Refining a nanobody against an archaeal DUF424 protein

The surface covered by this nanobody is made largely of β-strands, bordered by loops and a stretch of helix. It belongs to a DUF424 family protein from a Candidatus Aenigmatarchaeota archaeon. Every structure and outcome described here is computed, and nothing has been measured in the laboratory.

Target: MHVTEFCYQTYEIQGETVLAICDADIAGRAFRQDDIVLDAKRSFYCSKECGPIKAKRLFEQATIINATGVRAVALLVEQGLADKERVLVVEGVPHAQMVKLE

Starting nanobody: QVQLVESGGGLVQAGGSLRLSCAASGFALSTNVTYWYRQAPGKEREWVAAINGISGEIRYADSVKGRFTISRDNAKNTVYLQMNSLKPEDTAVYYCNVLKLYLNGPPTDYWGQGTQVTVSA

Here is the predicted structure of the unmutated complex.
């Protein structure tokens, strides 16, 4: 039995630690609204899987976060890493990005 | 067609001031993060200042705090670096760097060609 909430992938790009994370139940789906395509590609988001405890640790380690899905974005907002009012919503699916200046 | 163009460099005496500009085309600086870096001859490139165009958050390297100010003009799609109380050790090529965020993929760095700043004793 597989019970995971998120899939994720990390990238090291020019000194940045990038976390791509999305809700596992929308992985591989694309959402479209107003000429915007939000594509939850497994190749970008889903190298590994995790629950919310590991996700919070990944948030602490990352310098850039790209999050897609109701649960991933809600967790990012809860941690104070994204502004609820600046979340992009495409076909009901939220997306947020954050860059830490350090 | 993303392009960054730095300007405002030159020769200035120690204690003087210069204002650098980084003008962007092909994308909006207000939705991305802009950095200033510099590289002196024979040295590694070092970070100087950053402005997060989304949040408005600003950071400076310790070596320039209190002397340099980063700012922006979104209507001109331009980021500035005001450099005051310049020292000979500030002599370098100054580069504008933008971390462009993408919706469905990892971010990409874009670099300008650089502008020379020379501070004479």
């Amino acid at each position: 039995m597989h019970v995971t909430e998120f899939c994720y992938q990390t990238y090291e790009i020019q000194g940045e630690t990038v976390l791509a994370i999305c809700d596992a139940d929308i992985a591989g789906r694309a959402f479209r609204q107003d000429d915007i395509v939000l594509d939850a590609k497994r190749s970008f988001y889903c190298s590994k899987e995790c629950g919310p405890i590991k996700a919070k640790r990944l948030f602490e380690q990352a310098t850039i976060i790209n999050a897609t899905g109701v649960r991933a974005v809600a967790l990012l907002v809860e941690q104070g890493l994204a502004d609820k009012e600046r979340v992009l919503v495409v076909e009901g699916v939220p997306h947020a990005q954050m860059v830490k200046l350090e | 067609q993303v392009q960054l163009v730095e300007s405002g460099g030159g020769l200035v005496q120690a204690g003087g001031s210069l204002r650098l500009s980084c003008a962007a085309s092909g994308f909006a600086l207000s939705t991305n993060v802009t950095y200033w870096y510099r590289q002196a001859p024979g040295k590694e490139r070092e970070w100087v200042a950053a402005i997060n165009g989304i949040s408005g958050e600003i950071r400076y390297a310790d070596s320039v705090k209190g002397r340099f100010t980063i700012s922006r003009d979104n209507a001109k799609n331009t980021v500035y670096l005001q450099m005051n109380s310049l020292k000979p050790e500030d002599t370098a090529v100054y580069y504008c760097n933008v971390l462009k965020l993408y919706l469905n993929g990892p971010p990409t760095d874009y670099w300008g060609q650089g502008t020379q700043v020379t501070v004479s004793a």

Residues are numbered sequentially along each chain, not by an antibody scheme. Each design alters the binder and is compared with the reference, the best design so far. At the start, the binder's CDR3 loop lies across the target's strands, while CDR2 gathers around Leu101 near the target's C-terminus.

1. The model suggests that Glu57Ser, Tyr102Ser and Leu103Phe leave affinity far lower than before. In CDR3, Phe103 still touches target Leu88 and His95 but loses Leu38 and a backbone hydrogen bond to Asn66, which Ser102 now bonds instead. In CDR2, Ser57 stays against target Leu101, while binder Ala50 loses it. A rigid ring may fit poorly at 103, although any of the changes could be responsible.

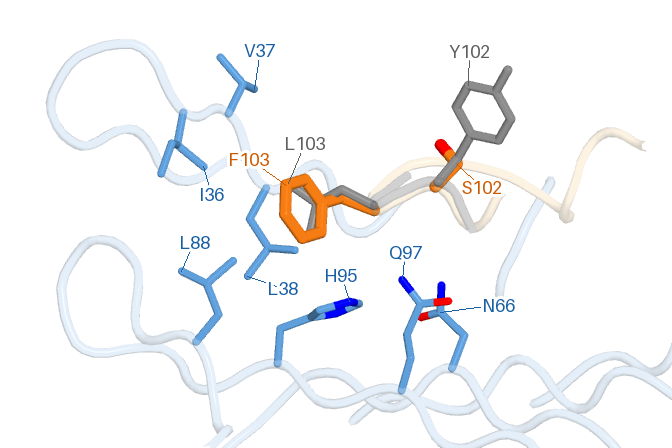
Leu103Phe and Tyr102Ser near target Leu38, Asn66, Leu88, His95 and Gln97, with old side chains gray, new ones orange and target residues blue. The close-ups each come from a single predicted structure, whose polar contacts are dashed; the text follows the consensus of the predictions, so the two can differ.

2. If the binder takes on Asn52Leu and Leu101Val, its engagement will likely be severely impaired. No reliable pose emerges. In the reference, Asn52 of CDR2 hydrogen-bonds to the backbone of target Val99, which a leucine side chain cannot do. Binder Leu101 rests on target Gln97 and Val99, and valine has less reach.

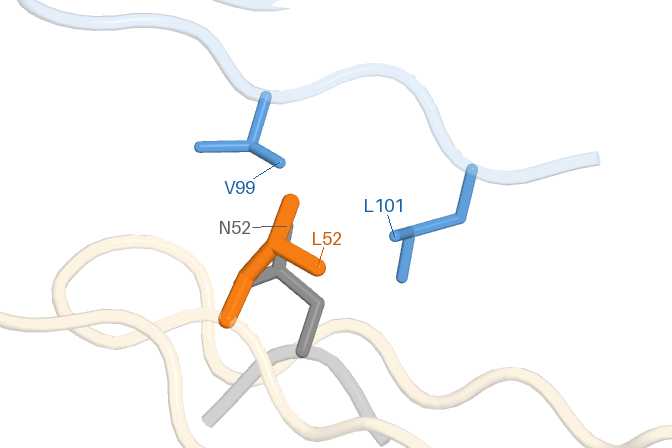
Asn52Leu beside target Val99 and Leu101.

3. If we introduce Val33Trp and Asn104Gln, we expect much looser binding. The model cannot place this design with confidence. Val33 of CDR1 lies against target Val99, where tryptophan may be too large. Asn104 hydrogen-bonds to the backbone of target Val37 and Asp39, and glutamine's extra carbon could misalign the amide.

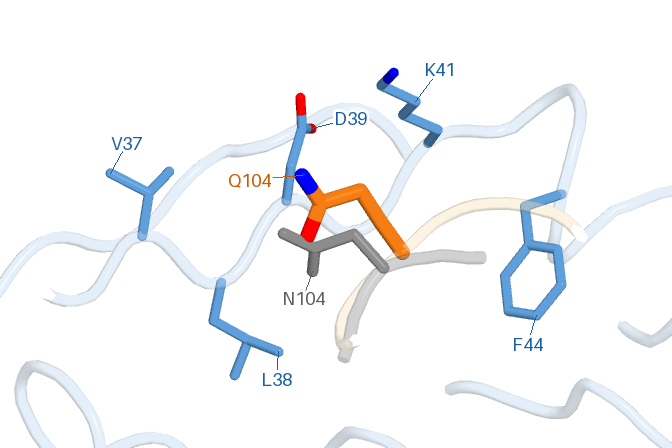
Asn104Gln near target Val37, Leu38, Asp39 and Lys41.

4. Predicted affinity for the Ile51Leu, Tyr102Gln design stays about the same. Position 51 has no lasting target contact with either residue. Gln102 keeps the backbone hydrogen bond to target Gln97 and adds one to Asn66. Position 102 seems to work through its main chain, making the ring dispensable. The reference remains the starting sequence.

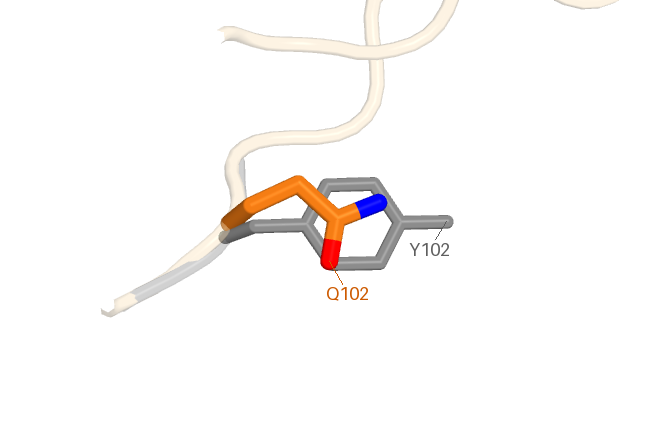
Tyr102Gln, with no target residue near enough to be drawn.

5. Benchmarked against the reference, the Leu99Phe, Pro106Tyr design ranks far lower for predicted binding. Tyr106 adds target Tyr11 and Ile13 to proline's contact with Phe44. However, Phe99 trades hydrophobic target Ile64 for charged Glu16, and binder Leu103 loses its backbone bond to Asn66. These two rings may unsettle CDR3 despite touching more of the target.

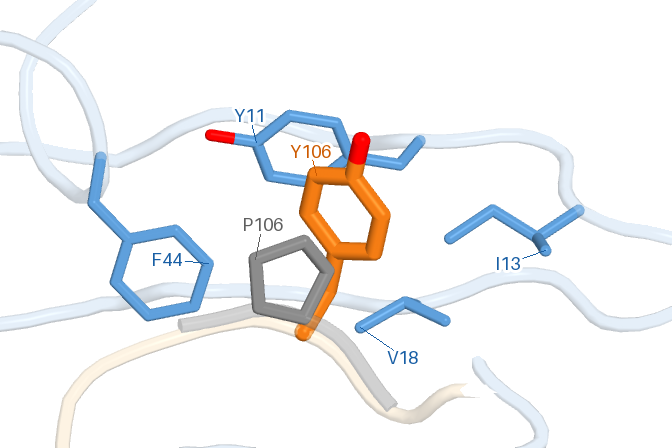
Pro106Tyr among target Tyr11, Ile13, Val18 and Phe44.

6. The model suggests that Ala50Met, Glu57Phe and Asn104Tyr greatly reduce affinity. It finds no dependable pose. Ala50 and Glu57 both adjoin target Leu101, so enlarging them may crowd it. Tyrosine at 104 also removes the small amide that bonds to the backbone of target Val37 and Asp39.

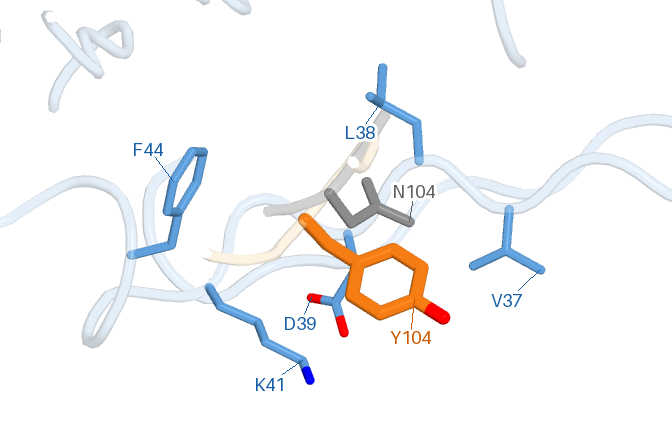
Asn104Tyr near target Val37, Leu38, Asp39 and Lys41.

7. With Ile54Leu, Ser55Thr and Leu103Ile, the binder's engagement will likely be enhanced. CDR2 positions 54 and 55 previously had no steady contact; now the backbone of Leu54 hydrogen-bonds to target Arg86, and Thr55 grazes it. Ile103 gives up target Leu38 but keeps Leu88, His95 and the bond to Asn66, which binder Tyr102 also gains. The new anchor at Arg86 may help, though no change is tested alone. This design becomes the reference.

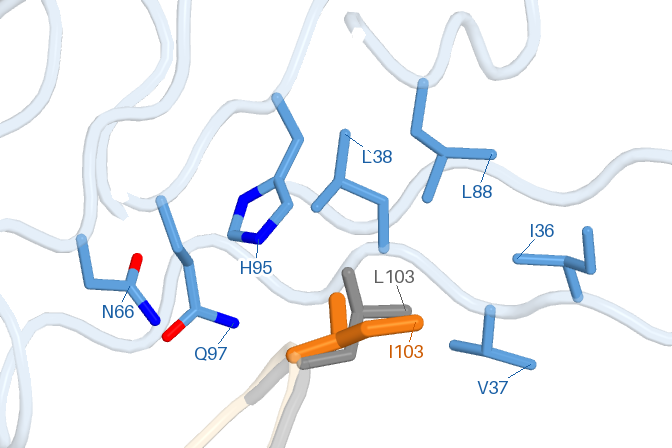
Leu103Ile near target Leu38, Asn66, Leu88 and His95.

8. If we introduce Ile58Leu and Pro106Met, the prediction is tighter binding. Position 58 merely loses a faint contact with target Leu101. Met106 extends from target Phe44 to Tyr11, Ile13 and Val18, a hydrophobic patch that plausibly suits its flexible, nonpolar chain. Binder Asn52 and Ile103 regain their contacts with target Val99 and Leu38, respectively, while contacts with Lys41 and Gln14 fade. Both changes pass into the reference.

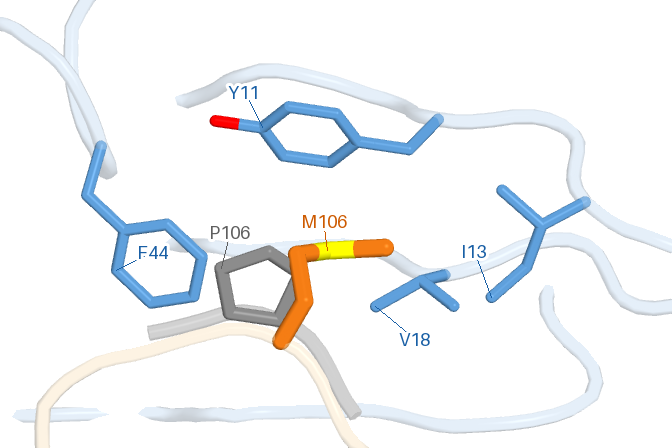
Pro106Met among target Tyr11, Ile13, Val18 and Phe44.

9. Predicted affinity for the Leu54Asn, Glu57Ala design falls sharply. Asn54 touches target Arg86 but lacks the backbone hydrogen bond. Ala57 still meets target Leu101, yet binder Ala50 loses it, as in design 1, which also shortened Glu57. Binder Asn52 loses its bond to target Val99 too. CDR2 may sit less well, and a new bond from binder Tyr35 to target Glu16 does not compensate.

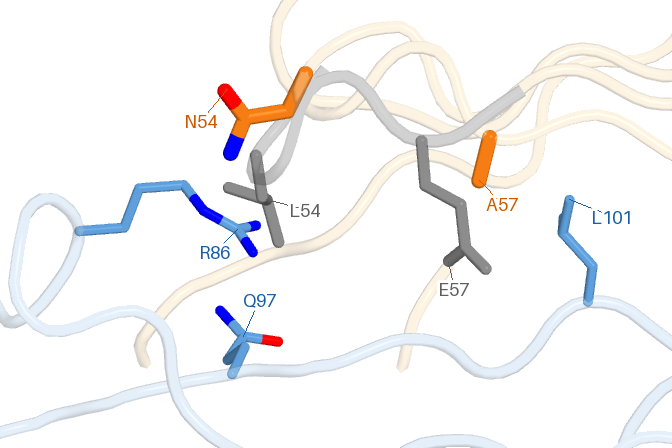
Leu54Asn and Glu57Ala near target Arg86, Gln97 and Leu101.

10. Against the reference, the Ile51Met, Met106Trp design ranks lower for predicted binding. Position 51 only brushes target Leu101 either way. Trp106 keeps target Tyr11, Val18 and Phe44 and reaches Gln9 and Ala20, but leaves Ile13. The broad indole probably follows this patch less closely than methionine does.

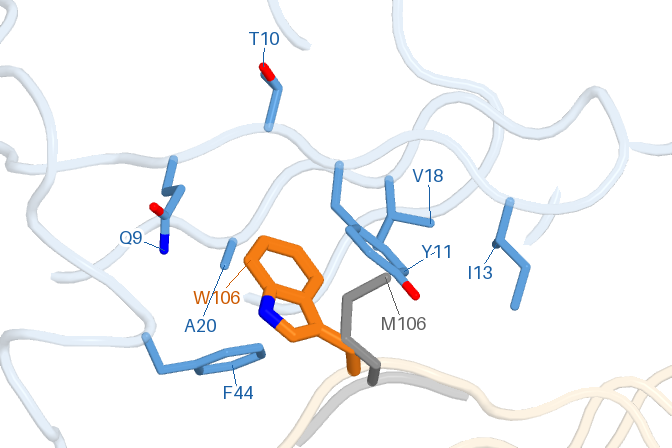
Met106Trp near target Gln9, Tyr11, Ile13, Val18, Ala20 and Phe44.

11. The model suggests that Thr55Ile, Leu99Phe and Leu101Gln leave affinity far below that of the reference. No convincing complex forms. Thr55 hardly touches target Arg86, but binder Leu99 and Leu101 together cover target Ile64, Gln97 and Val99. Putting a ring and a polar amide on this mostly nonpolar surface is the likelier cause.

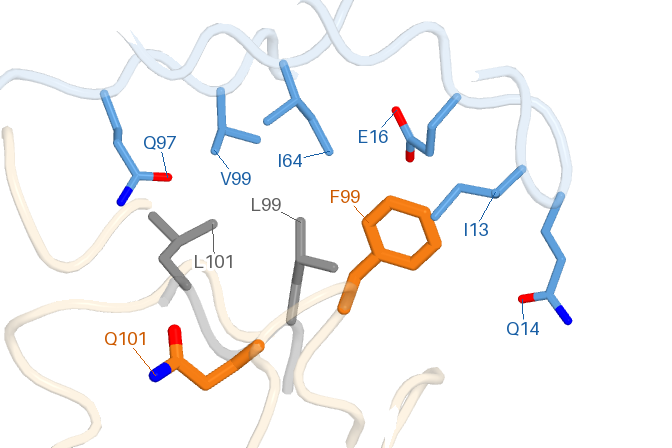
Leu101Gln and Leu99Phe, laid onto the earlier design's pose, near target Glu16, Ile64, Gln97 and Val99.

12. If the binder takes on Leu58Ile and Asp109His, its engagement will likely be strengthened. The first change restores the original residue and its light touch on target Leu101. In CDR3, Asp109 only skims target Gln14, whereas His109 lies against Gln14 and Glu16, bonding to the former through its backbone and also hydrogen-bonding to the latter. Replacing a carboxylate with a hydrogen-bond donor beside a glutamate probably helps. Although binder Asn52 loses its bond to target Val99 and binder Leu101 loses target Gln97, this design becomes the reference.

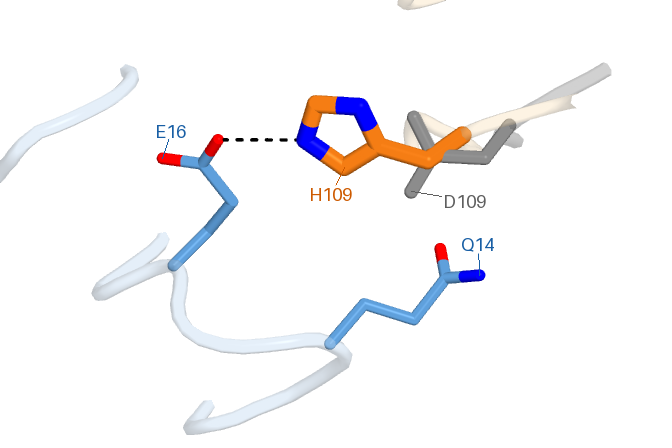
Asp109His beside target Gln14 and Glu16.

13. If we introduce Leu54Gln and Arg59His, we expect roughly steady binding. Gln54 preserves the backbone bond to target Arg86, and His59 rests on target Leu101 as arginine does. Both CDR2 positions appear to allow some variety while these contacts survive. The reference is retained.

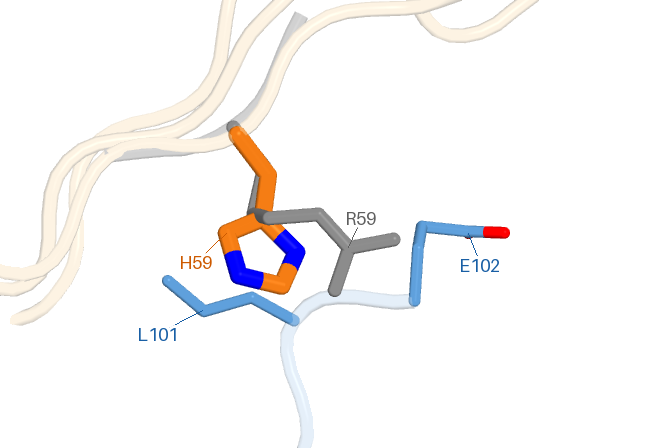
Arg59His beside target Leu101 and Glu102.

14. Predicted affinity for the Asn52Thr, Ile103Gln design goes down. Thr52 settles against target Leu101, where asparagine only grazes it and Val99. Gln103 keeps isoleucine's contacts with target Asn66, Leu88 and His95. The contacts therefore do not explain the decline, though burying a polar amide against Leu88 may carry a cost.

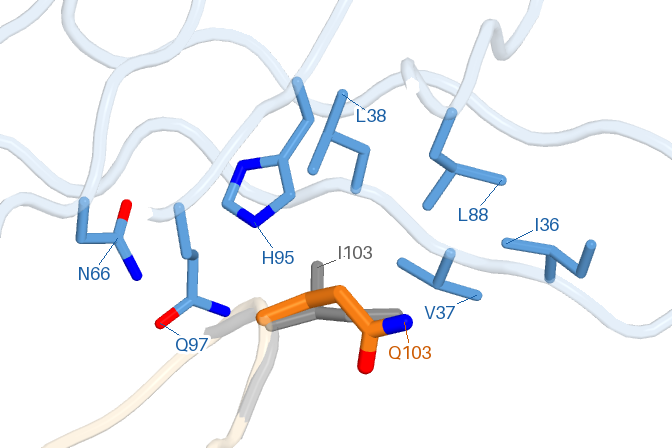
Ile103Gln near target Leu38, Asn66, Leu88 and His95.

15. Compared with the reference, the Ala50Ser, Leu101Val design ranks lower for predicted binding. Ser50 keeps the contact with target Leu101 but brings a hydroxyl to a nonpolar partner. Binder Val101 scarcely reaches target Val99, and neighboring Tyr102 loses its backbone bond to target Asn66. As design 2 also suggests, valine may be too short here.

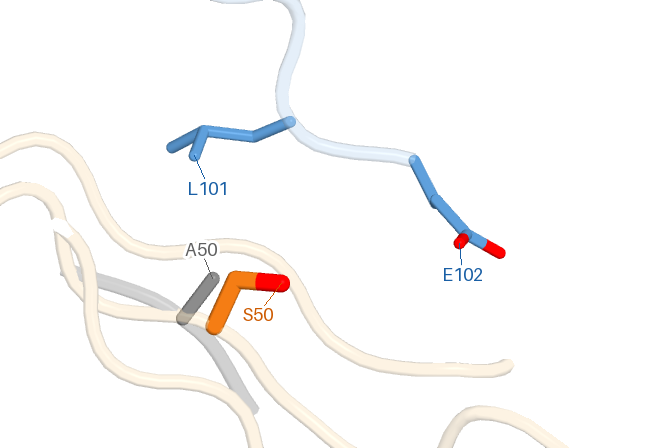
Ala50Ser beside target Leu101 and Glu102.

16. The model suggests that Tyr35His, Ala50Leu and Leu99Tyr leave affinity much lower than before. It yields no trustworthy pose. Tyr35 of CDR1 and Ala50 both meet target Leu101, and the changes shrink one and enlarge the other. Position 99 again receives a ring where leucine covers target Ile64 and Val99. The effects cannot be separated.

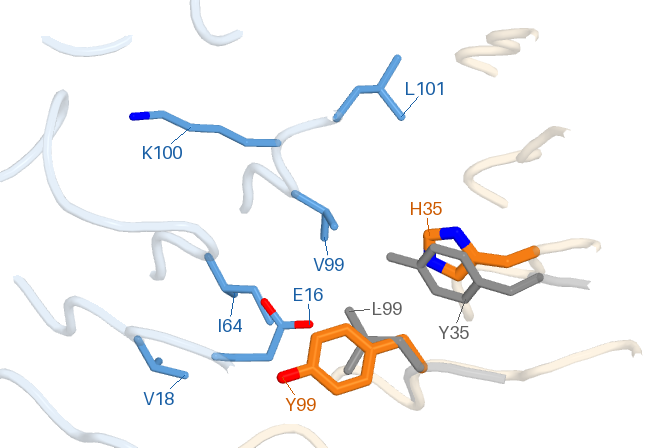
Leu99Tyr and Tyr35His near target Glu16, Ile64, Val99 and Leu101.

Design 12 is the best overall, with a confidently modelled interface and predicted binding far better than at the start. It carries Ile54Leu, Ser55Thr, Leu103Ile, Pro106Met and Asp109His.

Final nanobody: QVQLVESGGGLVQAGGSLRLSCAASGFALSTNVTYWYRQAPGKEREWVAAINGLTGEIRYADSVKGRFTISRDNAKNTVYLQMNSLKPEDTAVYYCNVLKLYINGMPTHYWGQGTQVTVSA

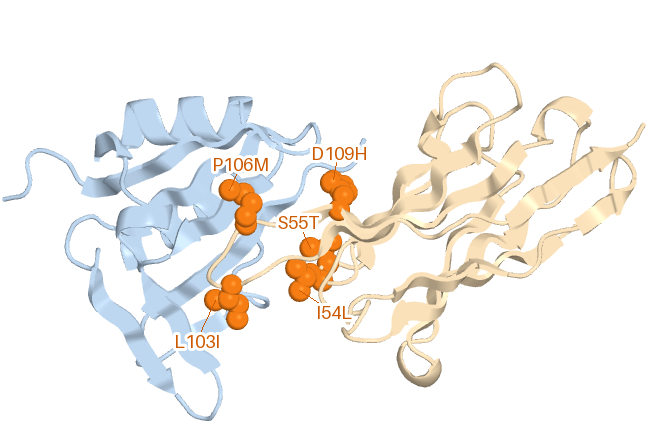
The final complex, with the target pale blue, the binder pale orange and side chains that differ from the start as orange spheres.

The predictions favor a binder whose CDR3 combines aliphatic packing with hydrogen bonds along the target's strands. They favor leucines at 99 and 101 over target Ile64 and Val99, isoleucine at 103 against Leu88 and His95, and methionine at 106 across Tyr11, Ile13, Val18 and Phe44. The preferred polar anchors are Asn104 for the backbone of target Val37 and Asp39, and His109 for Gln14 and Glu16. Binder positions 54, 102 and 103 supply main-chain bonds to target Arg86, Asn66 and Gln97, and glutamine is tolerated at 54 and 102. Target Leu101 appears best held by binder Tyr35, a small Ala50, Glu57, and arginine or histidine at 59.

Because the changes come in groups, the cautions are inferences. The predictions disfavor aromatic rings at 99, 103 and 106, larger residues at 33, 50 and 104, shorter ones at 57 and 101, and polar side chains at 101 and 103.